Student: The target is a putative Se/S carrier protein-like domain-containing protein from Marinilabiliaceae: MQLYLFPNVHKVMKAEKICSNIGIQSRVIPVPEHISSECGMCLLVESGDVDKCVELFEKNSIPFEVYHEG

The starting design is an 84-residue minibinder: DPVEIIAKKIGKKMLKIAKKMAKKAKTKLQKDLVDTAIRLYERHEDFAEFYKKSKSKRQKRRIAKDLGDIADFFGEVVDAFLSN

This is the structural model for those sequences.
Amino acid sequence: MQLYLFPNVHKVMKAEKICSNIGIQSRVIPVPEHISSECGMCLLVESGDVDKCVELFEKNSIPFEVYHEG
Amino acid sequence: DPVEIIAKKIGKKMLKIAKKMAKKAKTKLQKDLVDTAIRLYERHEDFAEFYKKSKSKRQKRRIAKDLGDIADFFGEVVDAFLSN
């Protein structure tokens, strides 16, 4: 599972929408306590297709960081 | 209670104003900003519930900041349409 971090909450919402538009299952959740973030929400993606999500966010010019949870 | 303060700022009146502004938006950027503001308003109760359920002071502080940013972002969208 991957967590995607964004600079603010409206970028999180934009990322959720563009994932939904192409059928990627995701959820908006609070950033886990142990992860440093200015934004309190992040996007949880359960699919294993990291390359697809990265390409999608880059194509839409959404800045992000990715964290892999084990 | 920071959740109650934010709920007052967002209010149903702001949503009605934002929807009217969405009809007047001329550029894709303006339309995207208003759409984002409306969707954040529709989700703010979920974020407030995350705040209430969190046992982490760090998470609570970050979620409370997000809720405040939603209210401020809403105000910025309205101001952007009024400042012209």

Where do they meet?

Tutor: Binder helix 2 lies against the target's helical residues Val9, His10, Met13, Glu16 and Lys17. Helices 2 and 3 cover target strand residues Pro30 and Met41, and helix 3 hydrogen-bonds to neighbouring loops. All structures and outcomes here are computed, not measured.

Student: Binder Phe50 rests on target Pro30 and Met41. Does p.Phe50Arg improve or worsen binding?

Tutor: It greatly worsens predicted binding. No reliable pose emerges, probably because this nonpolar patch cannot accommodate a charge.

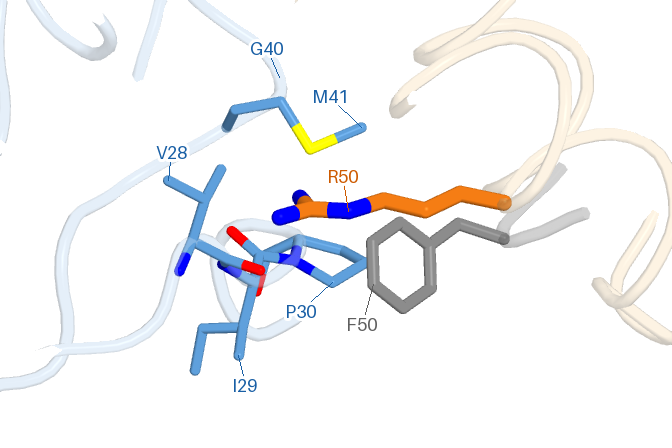
Mutation p.Phe50Arg overlaid on the parent pose, with the old side chain gray, the new orange, and target residues including Pro30 and Met41 blue. Each close-up shows one of several predicted models, with close polar atoms joined by dashes; some don't hold up in repeat predictions, and the text doesn't count them.

Student: Binder Arg62 hydrogen-bonds to the target backbone at Val31, Pro32 and Ile35. Would p.Arg62Lys help or hurt?

Tutor: Hurt, the prediction says. Lysine bonds to target Ser37's backbone instead. It keeps the charge, but likely cannot bridge several carbonyls as arginine's broad guanidinium does.

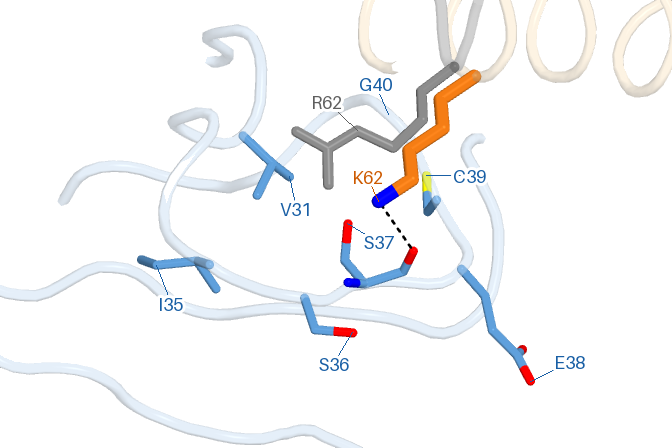
Mutation p.Arg62Lys near target Val31, Ile35, Ser37 and Gly40.

Student: Binder Ile10, in helix 1, has no lasting target contact. Which way does binding move with p.Ile10Glu?

Tutor: Upward, as modelled, so this candidate becomes the parent sequence. Glutamate makes no lasting contact either. Binder Asp66 gains contact with target Val9, but that hardly explains the improvement.

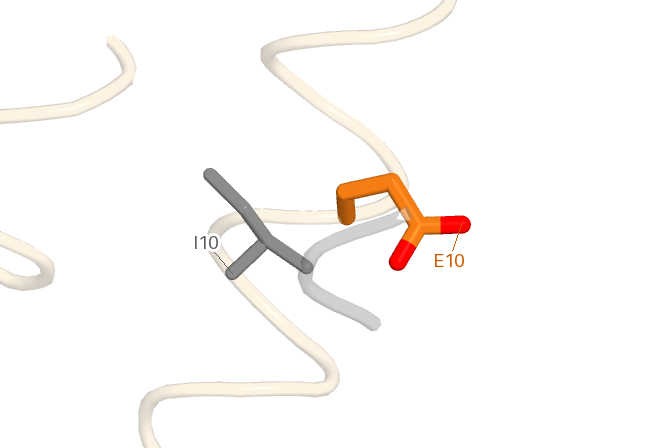
Mutation p.Ile10Glu, with no target residue near enough to draw.

Student: Binder Ile63, in helix 3, touches target Pro30 and Met41. Is p.Ile63Tyr predicted to bind better?

Tutor: No, predicted worse. Tyrosine keeps Pro30 but loses Met41, and helix 2 loses contacts with target Val9 and His10. The bulky ring may shift the binder's seating.

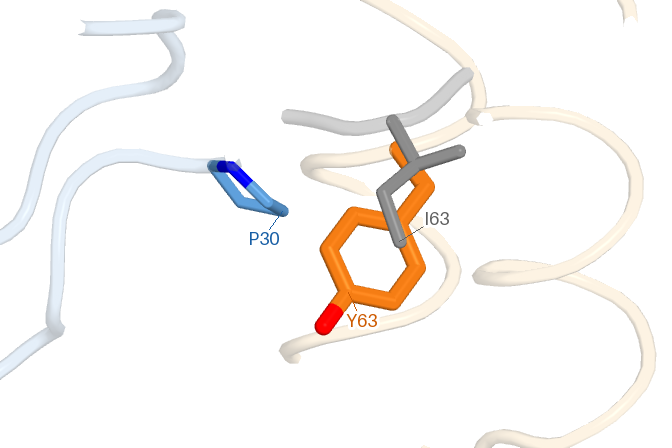
Mutation p.Ile63Tyr beside target Pro30, with the parent overlaid on the new pose.

Student: With Glu10 in place, binder Phe50 still covers target Pro30 and Met41. After p.Phe50Arg, how well does this candidate bind?

Tutor: Far less well, by prediction. Again there is no dependable pose, suggesting the helix 1 change does nothing to accommodate this charge.

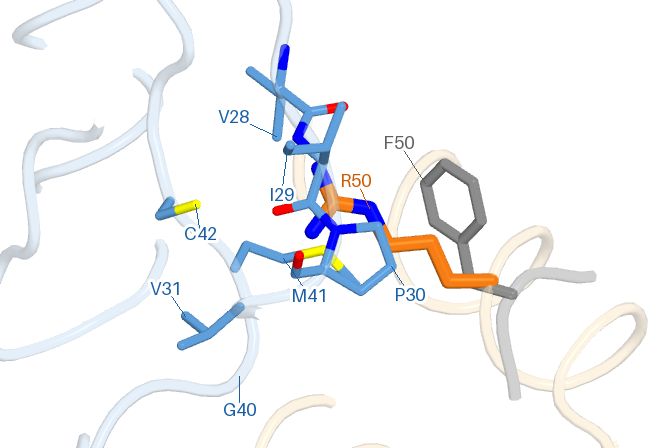
Mutation p.Phe50Arg overlaid on the parent pose near target Val28, Pro30 and Met41.

Student: At that same contact, does the uncharged p.Phe50Ser improve or worsen binding?

Tutor: It sharply worsens computed binding. Serine holds no steady contact, and binder Leu40 loses target Val9. A hydroxyl may be poorly satisfied beside this greasy surface.

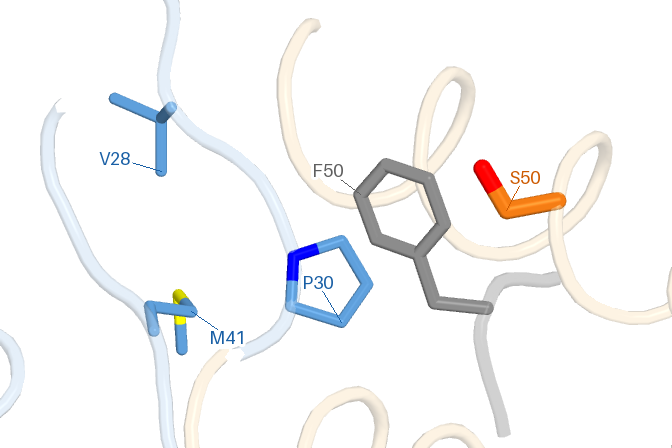
Mutation p.Phe50Ser near target Val28, Pro30 and Met41.

Student: Binder Leu40, in helix 2, nestles against target Val9, His10 and Met13. Would p.Leu40Asn help or hurt?

Tutor: It is expected to hurt. Asparagine only grazes Met13, and binder Arg43 loses its salt bridge to target Glu16. A polar amide seems a poor substitute for leucine's hydrocarbon.

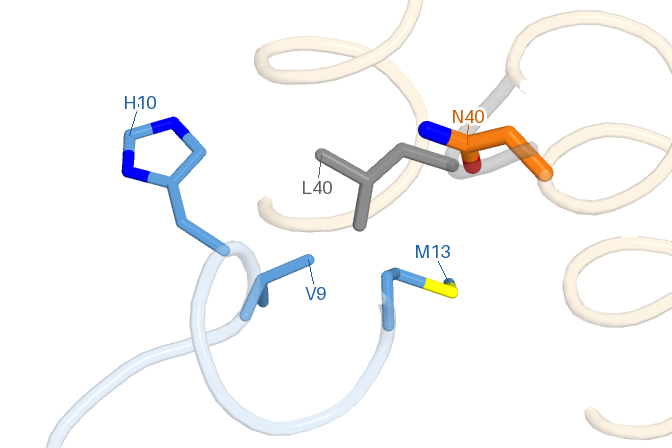
Mutation p.Leu40Asn near target Val9, His10 and Met13.

Student: Binder Arg39, in helix 2, forms a salt bridge with target Glu16 and leans on Lys17. Which direction does p.Arg39Lys take binding?

Tutor: Downward, in the prediction. Lysine still touches target Lys17 but loses the bridge, probably leaving repulsion between the positive charges uncompensated.

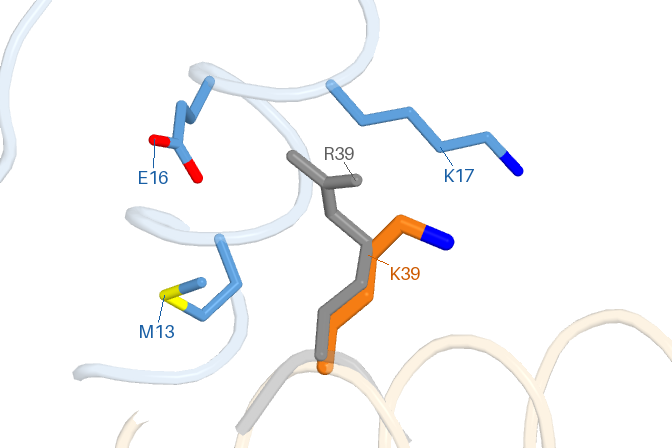
Mutation p.Arg39Lys near target Met13, Glu16 and Lys17.

Student: Binder Ile70, in helix 3, contacts target Val9. Is p.Ile70Lys the better binder?

Tutor: No, predicted far worse, with no convincing placement. Burying a charge against valine would likely cost hydration without supplying a partner.

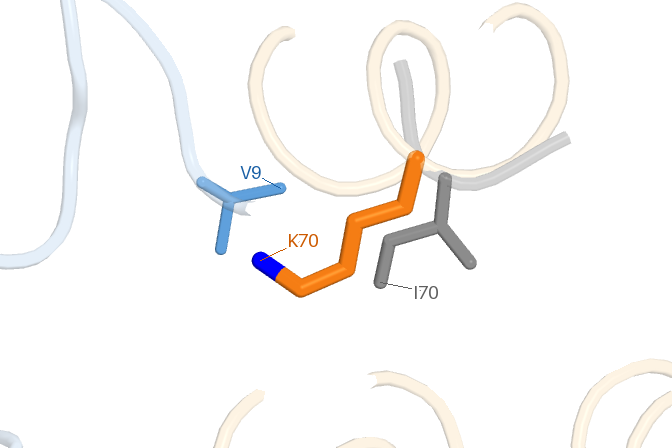
Mutation p.Ile70Lys overlaid on the parent pose beside target Val9.

Student: Binder Gln59, in helix 3, hydrogen-bonds to target Val31's backbone. How is binding after p.Gln59Asn?

Tutor: Much poorer, as modelled. Asparagine bonds to target Glu33 instead, and binder Arg62 loses its bond to target Pro32. One methylene shorter, the amide probably cannot reach its former partner.

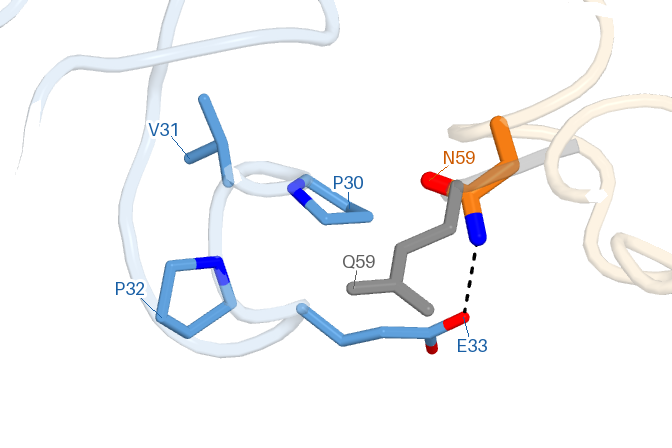
Mutation p.Gln59Asn near target Val31, Pro32 and Glu33.

Student: Returning to binder Phe50, over target Pro30 and Met41, does p.Phe50Lys improve or worsen binding?

Tutor: It worsens predicted binding severely. Like arginine, lysine yields no trustworthy pose, consistent with this patch rejecting positive charge.

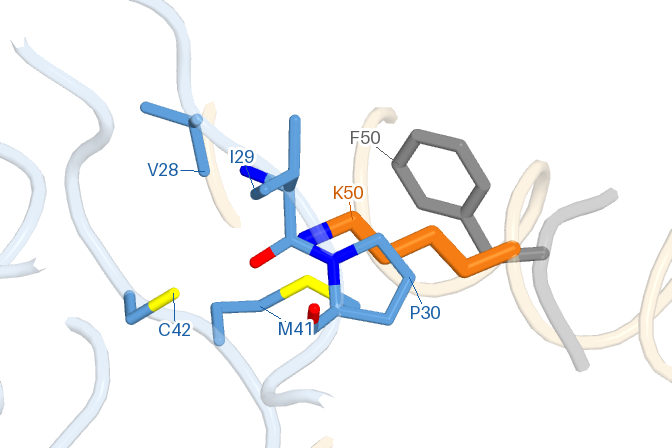
Mutation p.Phe50Lys overlaid on the parent pose near target Pro30 and Met41.

Student: Binder Phe73, in helix 3, lies against target His10. Would p.Phe73Ile help or hurt?

Tutor: Hurt, by prediction. Isoleucine touches target Val9 and His10, but binder Leu40 loses both. A flat ring may suit histidine better than a branched side chain.

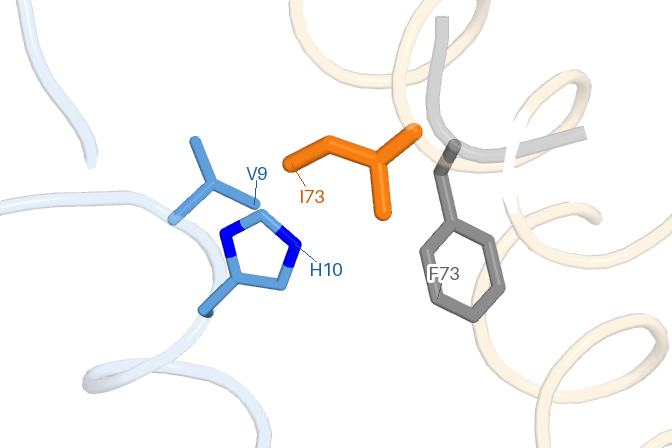
Mutation p.Phe73Ile near target Val9 and His10, with the parent overlaid on the new pose.

Student: Binder Ile70 meets target Val9. Which way does binding go with p.Ile70Ser?

Tutor: Steeply downward, as computed. Serine scarcely reaches Val9, and helix 2 loses contacts with target Val9 and His10. Together with the lysine result, this suggests a need for nonpolar packing.

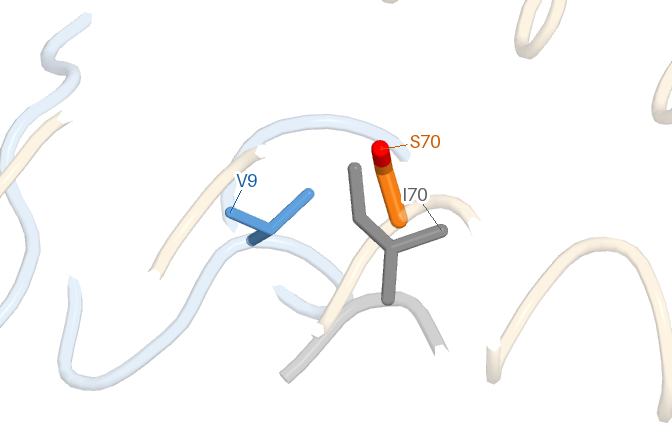
Mutation p.Ile70Ser beside target Val9.

Student: Binder Phe47, in helix 2, sits among target Val9, Val28 and Met41. Is p.Phe47Glu predicted to bind better?

Tutor: No, much worse, and the binder finds no reliable position. A carboxylate presumably both forfeits the ring's packing and resists burial among hydrophobic residues.

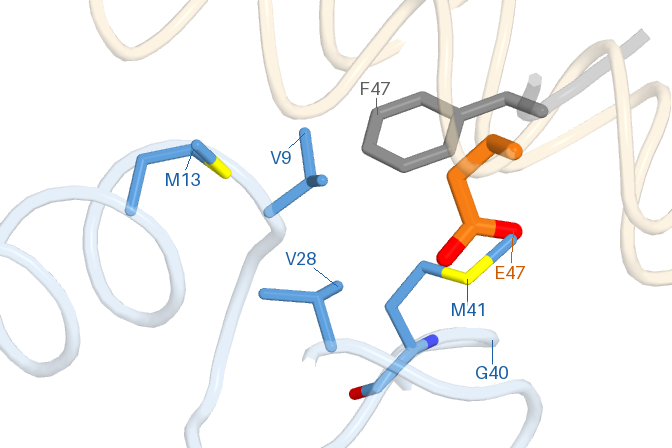
Mutation p.Phe47Glu overlaid on the parent pose near target Val9, Val28 and Met41.

Student: Binder Leu40 covers target Val9, His10 and Met13. After p.Leu40Lys, how well does the candidate bind?

Tutor: Far less well, the prediction indicates, with no credible pose. Charge appears even less welcome here than asparagine's neutral amide.

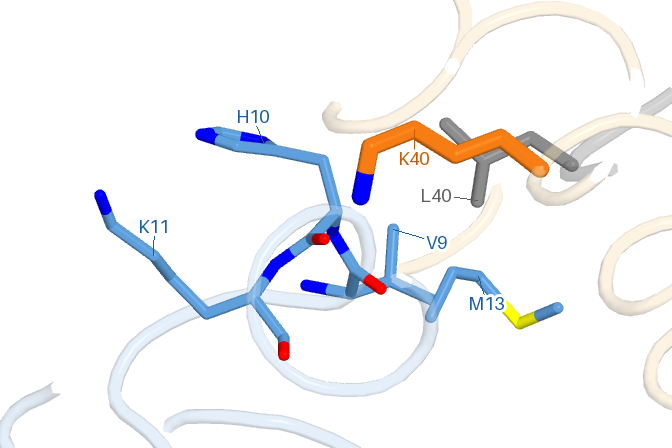
Mutation p.Leu40Lys overlaid on the parent pose near target Val9, His10 and Met13.

Student: Where binder Phe50 meets target Pro30 and Met41, does p.Phe50Ala improve or worsen binding?

Tutor: It improves predicted binding and joins Glu10 in the parent sequence. Alanine just brushes Pro30, while binder Phe47 gains target Ile29 and Pro30, and binder Leu40 loses target Val9 and His10. Nonpolar character may matter more than size. Serine gives Phe47 the same gains, though, so contacts alone do not explain the gap between them.

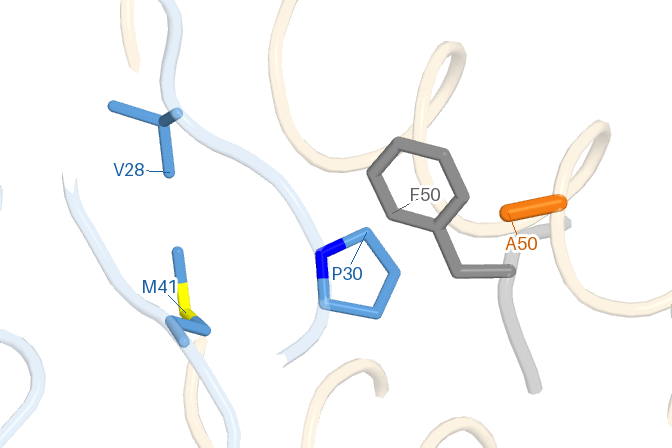
Mutation p.Phe50Ala near target Val28, Pro30 and Met41.

Student: Binder Asp66, in helix 3, touches target Gly40 and Met41 and hydrogen-bonds to Gly40's backbone. Which direction does p.Asp66Thr take binding?

Tutor: Upward, as modelled, so it enters the parent sequence. Threonine keeps the Met41 contact without the hydrogen bond. Removing a partly buried charge beside methionine may outweigh that loss.

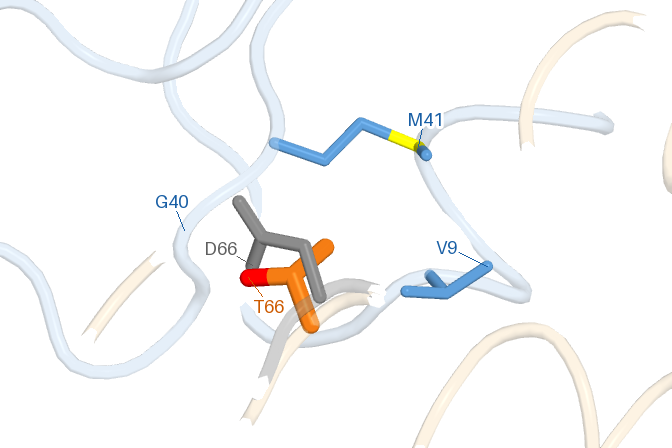
Mutation p.Asp66Thr near target Val9, Gly40 and Met41.

Student: Which candidate is best overall?

Tutor: It is p.Ile10Glu + p.Phe50Ala + p.Asp66Thr, predicted to bind far better than the start, with a confidently modelled interface: DPVEIIAKKEGKKMLKIAKKMAKKAKTKLQKDLVDTAIRLYERHEDFAEAYKKSKSKRQKRRIAKTLGDIADFFGEVVDAFLSN

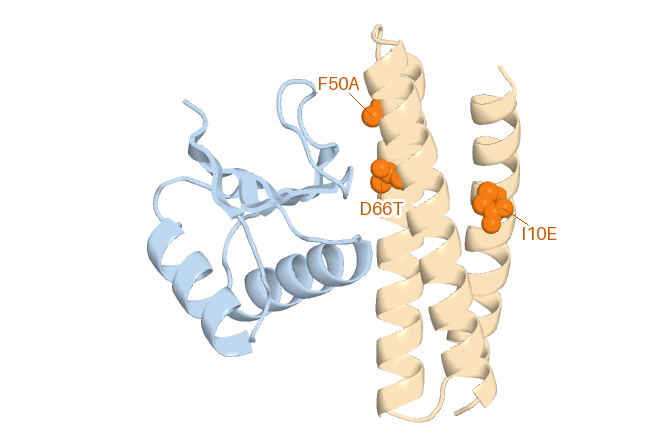
The final complex, with the target pale blue, the binder pale orange and side chains differing from the start as orange spheres.

Student: What does this target want from a binder?

Tutor: The predictions favor a nonpolar centre. In the final design, binder Phe47 covers target Ile29, Pro30 and Met41, and binder Ile70 and Thr66 also meet Met41. Binder Leu40 rests on target Met13, and the binder's aromatic Phe73 on target His10 and Met13. Alanine is preferred at binder position 50, isoleucine over tyrosine at 63, threonine over aspartate at 66 and, for unclear reasons, glutamate at 10.

Around that centre, they favor long polar side chains: binder Gln59 and Arg62 for the target's loop backbone, and binder Arg39 for target Glu16. They disfavor even the conservative swaps tried at those positions, along with charged replacements at binder positions 40, 47, 50 and 70, and small polar ones at 40, 50 and 70.